Q: The target is the bacterial hydroxymethylglutaryl-CoA lyase YngG: MAAQQVEIVEVGPRDGLQNEQTPLSVAQKVELIERLAAVGARRIEAVSFVNPKRVPQMAGAEEVMAEVPRSDAVSYIGLVLNRRGLDRALEAGVDEVNVAIPATDGFSRRNQGCSVDEMSDAFDDIAAAAADAGMPISATVSTAFGCPFDGETDPARVVGVARRAAAAGAVEIALADTIGVGVPHQVADLVGRVREVAAGARLRCHFHNTRNTGYANAHTAVEHGVAVLDASVGGFGGCPFAPGAAGNIATEDLVFQLERTGLPTGIDVTETARTGMWLGSALGTPPTALLGRAGVFPAPHQE

The starting minibinder is: SASVSAFDLFFVFMQAFQNMDDDDDNVEPLREILNLLLETGDPELMDQALEMLERSIADGGDSPALRRLARDVRRKWDRR

Predicted starting complex, target first:
Amino acid sequence: MAAQQVEIVEVGPRDGLQNEQTPLSVAQKVELIERLAAVGARRIEAVSFVNPKRVPQMAGAEEVMAEVPRSDAVSYIGLVLNRRGLDRALEAGVDEVNVAIPATDGFSRRNQGCSVDEMSDAFDDIAAAAADAGMPISATVSTAFGCPFDGETDPARVVGVARRAAAAGAVEIALADTIGVGVPHQVADLVGRVREVAAGARLRCHFHNTRNTGYANAHTAVEHGVAVLDASVGGFGGCPFAPGAAGNIATEDLVFQLERTGLPTGIDVTETARTGMWLGSALGTPPTALLGRAGVFPAPHQE
Amino acid sequence: SASVSAFDLFFVFMQAFQNMDDDDDNVEPLREILNLLLETGDPELMDQALEMLERSIADGGDSPALRRLARDVRRKWDRR
């Protein structure tokens, strides 16, 4: 069942910035978020409540949240890793929290320091505390399409993680292609399987374009009824040291594709591309997004 | 095995390093990733991984375990 419109979760301020080496000030981060709200982004992953000694770029989350514009038109998501991060998110006044749960033990042990089951245990605890505080929580199932340590990801593992997160109260479940290896057939299969166990949770997808499959995967997800997609303004959020390394699919490139397909997003594609160019200038790194250079659908030529 | 992409290994190293708590002395997950990256022989990504560790150590994010990890991996890399 194809979606009739697509909601973009703008992850540029968190996922897009996290690995960028050029530090941005709180004022610059707030300006990024203001620009993204102005282009029509209604959900913005604004901050991460990680250890600022490990991730200096994500420092100042509380200060950013104190200065971002607030209205009924925009909802801010905070990434949390543990109970302490949830407590910070609640005090900072985010509107939603997200927690990542890997689908593979090889990735979970190396990336999270615990097994998949242990991370699901932690999610249960965080979700219970979030419910007590009236805070919506979502789960991102990472390595859903493949794992650099375990290889192909067993779809039953993805379903198991999704089922448990939904039972714990996740209002939304995102399937993430963490290393950019997913392909359209896998997307169709996993979306169908996860829908059967989502228990009313919305489905969301988070694609990387590392191997140039991200936009095809996004198209397939929408054709199979996914109405929520993550994207990063300018396409930031890849490996900063590998030439041509793309990470997140770019908001402006995705929006151009979706709207040319007849699927409204509510996002101003031209101003989003300008924001991606502005962010690239602030970071000293050109966007991976193509639309800022190529422009939108051309107007008729006049002699 | 050397079949895993150096690019994927470096990306995972970045995330694993970023996810560590201040009081977490268990660097073995990082060591496993870095040993795999070293086996790929990619000099640019290996240099970047070492620089990332060394910058964190210099900027006050160090621990005895991280110092030992960086020293051990640099020694292995220099022997190639």

Where do they meet?

A: Binder helix 1 lies across a site made mostly of loops. There the target offers nonpolar F149, C239 and F241 alongside polar N111 and basic K53, R54, R110 and R211. The structures are modeled, so every binding effect is a prediction.

Q: What does F10→L/F11→L do to the binder?

A: Predicted binding is reduced, so the start remains the parent, the design we build on. L10 still meets target C239 and F241, but L11 gives up the ring's contact with target H208 and only grazes target N19 and T178. That loss may be responsible, though neither substitution is isolated.

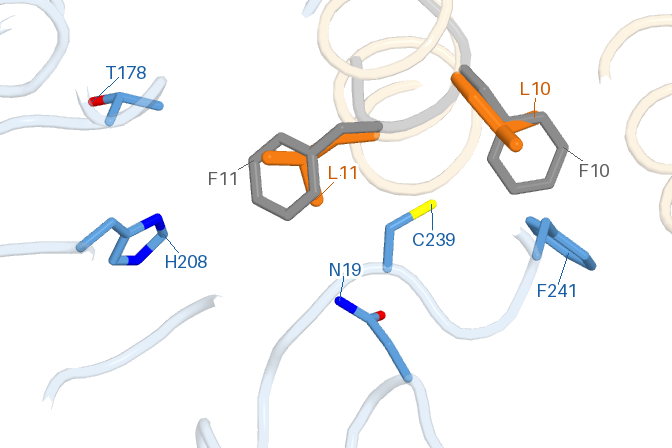
F10→L/F11→L with target N19, T178, H208, C239 and F241; old side chains are gray, new ones orange and target residues blue. In every panel, a dashed line is a polar contact in that particular model; the discussion ignores those that don't recur across predictions.

Q: How about L9→Y/A16→T/Q18→W?

A: It ranks far lower. In the parent, binder Q18 hydrogen-bonds to target Q18 and N19, and the A16 backbone to target N111. Larger side chains might disrupt this, but the variant cannot be placed reliably enough to tell.

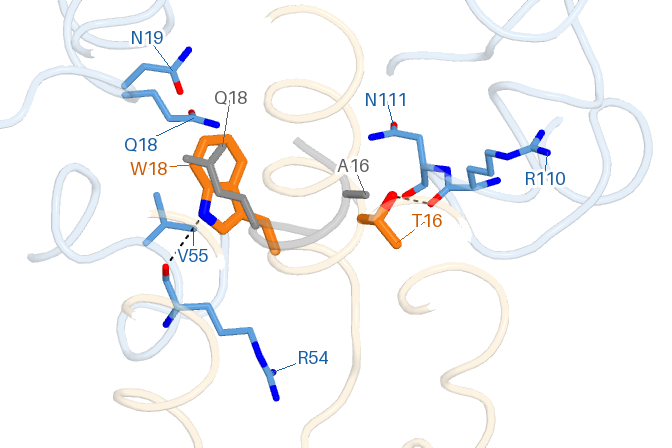
Q18→W/A16→T with target Q18, N19, V55 and N111.

Q: And D8→T/D21→E?

A: Predicted binding is essentially unchanged, and the parent stays. T8 trades target I179 and a salt bridge to target R211 for contact with target P148. E21 keeps the salt bridge to target R84 and adds a hydrogen bond to target N82, so gains may offset losses.

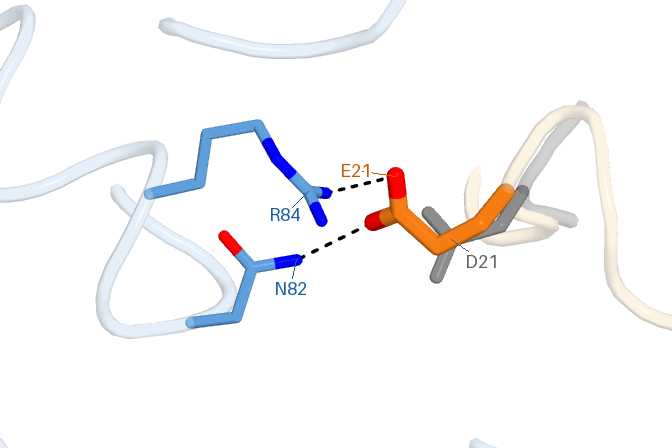
D21→E with target N82 and R84.

Q: What comes of M14→H/D22→E/L66→F?

A: Predicted affinity rises, making this the parent. H14 retains target P240 while releasing target N19 and C239, E22 keeps the salt bridge to target K53, and F66 only brushes target R54. Elsewhere, binder F11 gains target T178 and binder F17 gains target R54. That packing may help, but no single substitution can take credit.

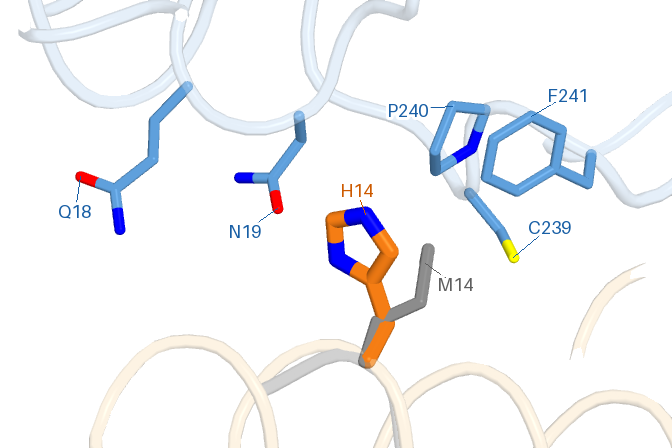
M14→H with target N19, C239, P240 and F241.

Q: What about Q48→E?

A: It ranks about level and is not kept. E48 still lies against target F241 and adds a hydrogen bond to target Q21, while binder M52 loses its contact with that ring.

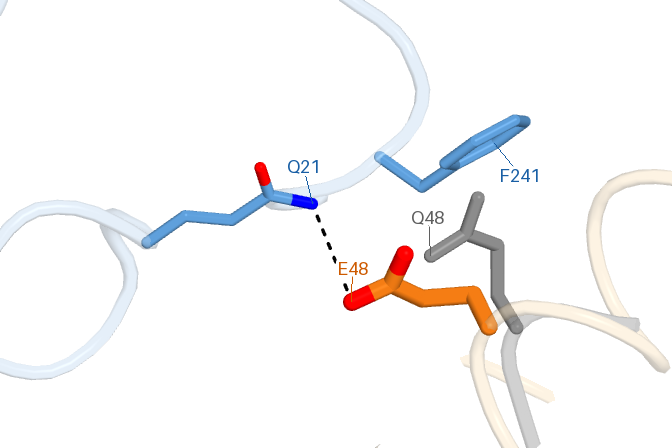
Q48→E with target Q21 and F241.

Q: How does V4→F/Q18→T fare?

A: Computed binding goes down sharply. F4 adds contact with target F149. T18 still hydrogen-bonds to target Q18 and touches target V55, but loses the bond to the target Q18 backbone. Threonine may be too short, although F4 could share the blame.

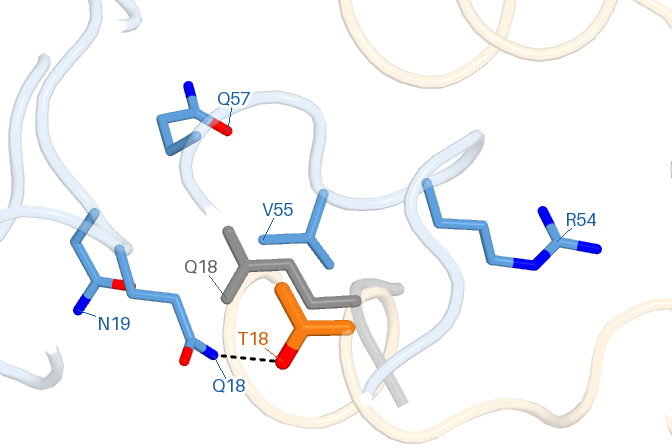
Q18→T with target Q18, N19 and V55.

Q: And N19→Q/D62→Q?

A: Predicted affinity is lower. Q19 rests on target L81 instead of bonding to the target N111 backbone, perhaps because the longer side chain misplaces its amide. Q62 gains a hydrogen bond to target R54 as binder S56 loses one.

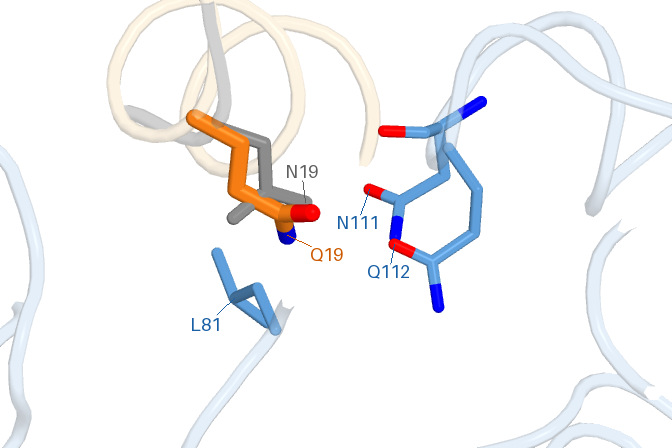
N19→Q with target L81, N111 and Q112.

Q: What happens with F10→A/R79→A?

A: Predicted binding is improved, and both carry forward. A10 lets go of target C239, while binder F13 and L45 now reach target F241 and binder Q48 bonds to its backbone. Removing a bulky ring plausibly lets these neighbors close in. Position 79 makes no lasting target contact, though its effect is not separated.

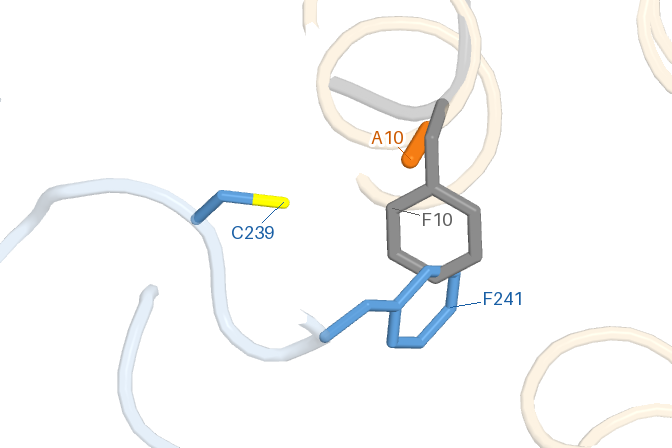
F10→A with target C239 and F241.

Q: What does G60→N do?

A: Computed binding goes up, giving a new parent. Glycine bonds to target K53 through its own backbone; asparagine hydrogen-bonds to that lysine's backbone and also packs against it. A small polar side chain seems to suit this spot.

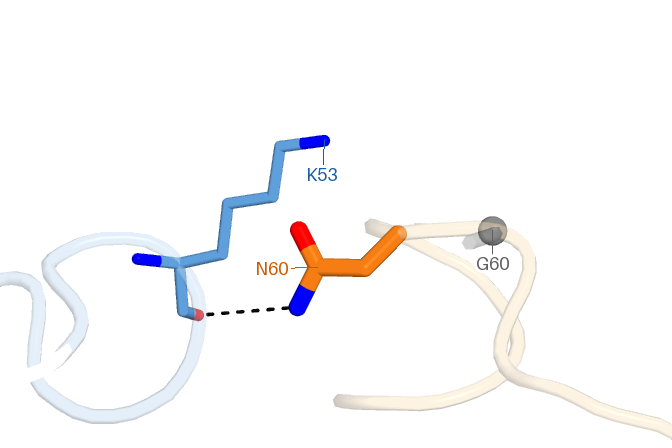
G60→N with target K53, the old binder laid onto the new pose.

Q: And E32→D/M52→F?

A: This step ranks higher and becomes the parent. D32 preserves the salt bridge to target R110, and F52 takes over methionine's contact with target F241. Ring-on-ring packing or a less flexible acid could help, but the partners are the same and the contacts do not settle it.

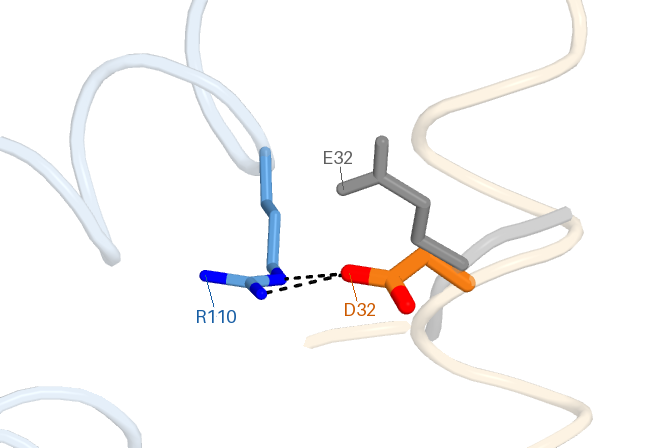
E32→D with target R110.

Q: What follows from F7→G/A16→P/E22→D?

A: Predicted affinity falls steeply. G7 loses the ring's packing against target T210, C239, A242 and A245. P16 loses the backbone hydrogen bond to target N111, and proline, lacking an amide hydrogen, may also distort helix 1. D22 gains polar contacts with target N51, K53 and R54 without rescuing the combination.

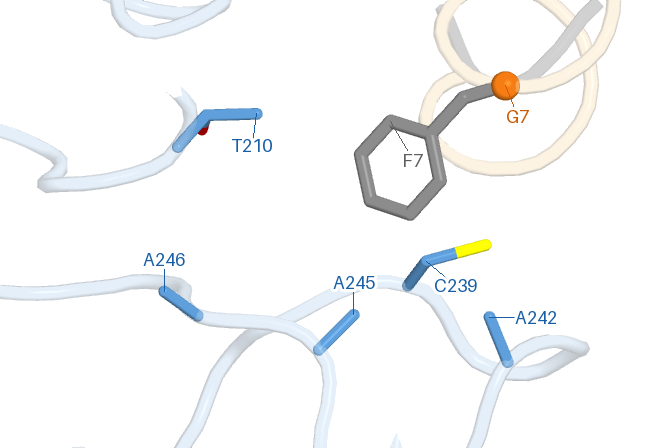
F7→G with target T210, C239, A242 and A245.

Q: How about P29→G/S56→M?

A: Computed binding holds about steady, so neither is kept. G29 largely withdraws from target R110, while M56 reaches target R54 and P56, where serine has no stable contact. The effects may cancel.

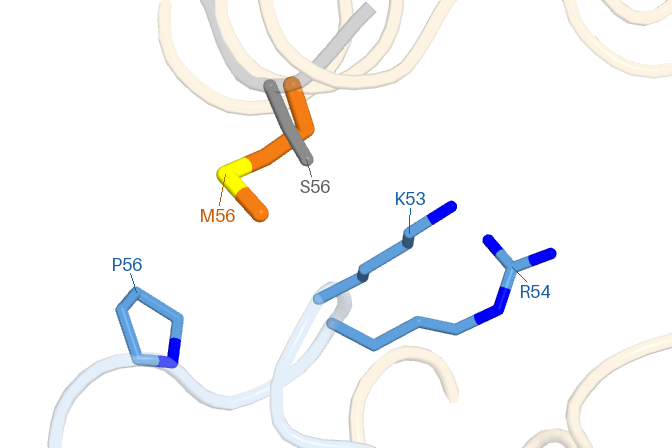
S56→M with target K53, R54 and P56.

Q: And F7→G/E28→Q/P29→G?

A: Predicted binding is roughly unchanged, and the parent stays. Positions 7 and 29 again shed their packing, and position 28 remains off the interface. Binder Q15 gains a hydrogen bond to target N19 and binder I33 meets target F149, possibly compensating. Since F7 is dispensable here, proline becomes the likelier cause of the fall with F7→G/A16→P/E22→D.

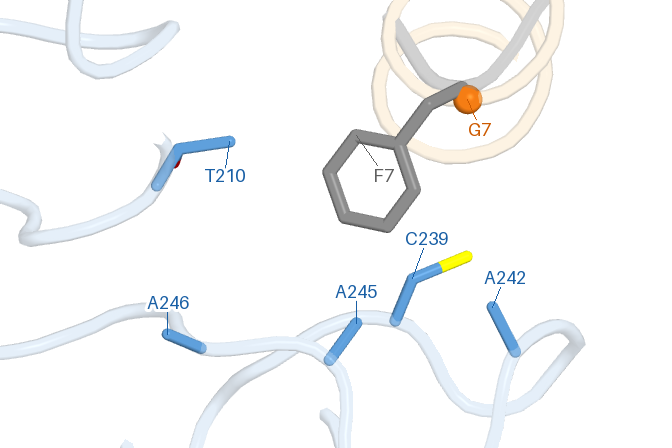
F7→G with target T210, C239, A242, A245 and A246.

Q: What does D47→E change?

A: Predicted affinity is about the same, and the substitution is left behind. Neither acid engages the target consistently, although binder F11 and H14 pick up contacts elsewhere.

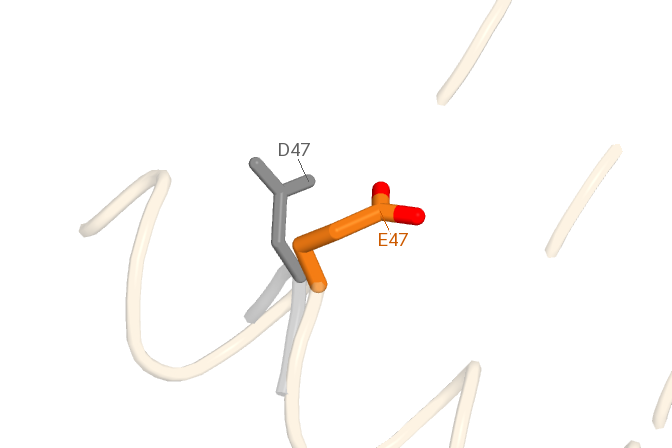
D47→E, with no target residue near enough to draw.

Q: What about V12→A/S56→M?

A: It ranks alongside the parent, which stays. A12 keeps target F149 but no longer reaches target F107, while M56 adds target P56, perhaps an even exchange of nonpolar contact.

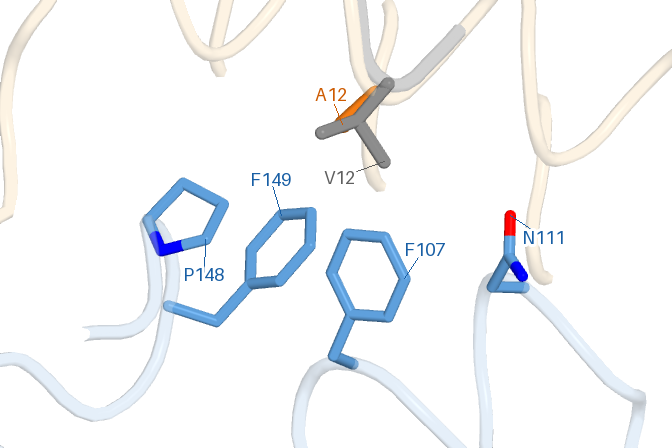
V12→A with target F107, N111, P148 and F149.

Q: And A16→L?

A: Predicted binding is greatly reduced. Leucine presses against target R110 and N111, but the backbone hydrogen bond to the latter disappears. Binder F11 also loses target H208, and binder P29 loses target R110. With only this substitution made, the likely reading is that extra bulk here shifts the binder out of position.

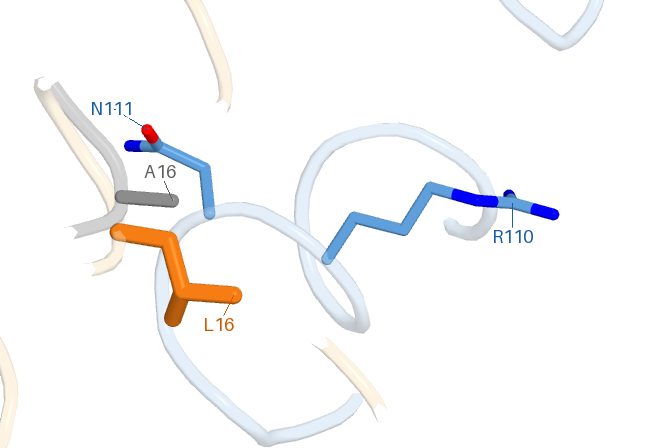
A16→L with target R110 and N111.

Q: How does A10→W/D24→A fare?

A: Predicted affinity is much lower. W10 contacts target F241, but binder F13, H14 and L45 all lose it, suggesting that tryptophan crowds them out. Position 24 only skims target R54 either way, though its contribution cannot be excluded.

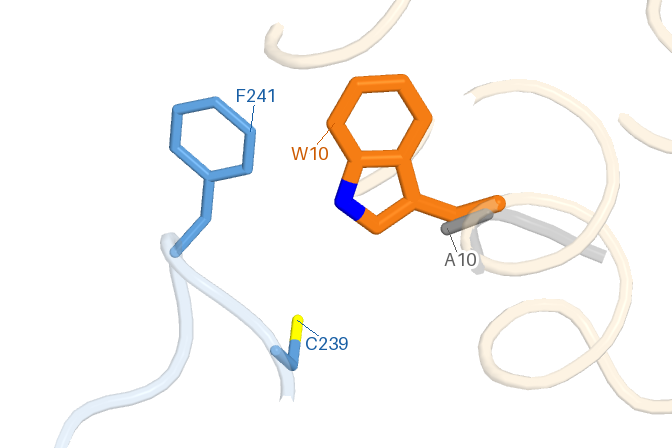
A10→W with target C239 and F241.

Q: Which design ranks highest overall?

A: The one carrying F10→A/M14→H/D22→E/E32→D/M52→F/G60→N/L66→F/R79→A. It ranks far higher than the start, and its interface is predicted with confidence.

Its sequence is: SASVSAFDLAFVFHQAFQNMDEDDDNVEPLRDILNLLLETGDPELMDQALEFLERSIADNGDSPAFRRLARDVRRKWDAR

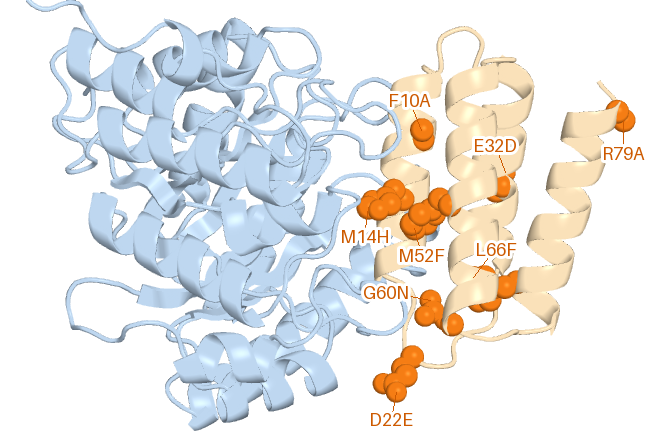
The final complex, target pale blue and binder pale orange, with side chains that differ from the start as orange spheres.

Q: So what does this target want from a binder?

A: The predictions favor a mostly nonpolar cradle for target F241, built from binder F13, H14, L45, Q48, A49 and F52, with a small alanine at position 10 apparently leaving room. They also favor alanine at binder position 16, where the backbone bonds to target N111, and asparagine at 60, beside target K53. Those two preferences rest on single substitutions and are the clearest.

Less certainly, they favor keeping binder Q18 and N19, whose amides reach the target backbone at Q18 and N111. Binder F11 covers target H208, binder L9, V12 and L36 cover target F149, and binder acids D8 and D32 pair with target R211 and R110. Not every contact is essential, since variants replacing binder F7, D8 or V12 can rank about level.

Q: And what should a designer avoid?

A: Above all, the predictions argue against bulk or proline at binder position 16: every variant with threonine, proline or leucine there ranks far lower. They also disfavor tryptophan at 10 and replacing binder F11, Q18 or N19, although that evidence comes from combined substitutions.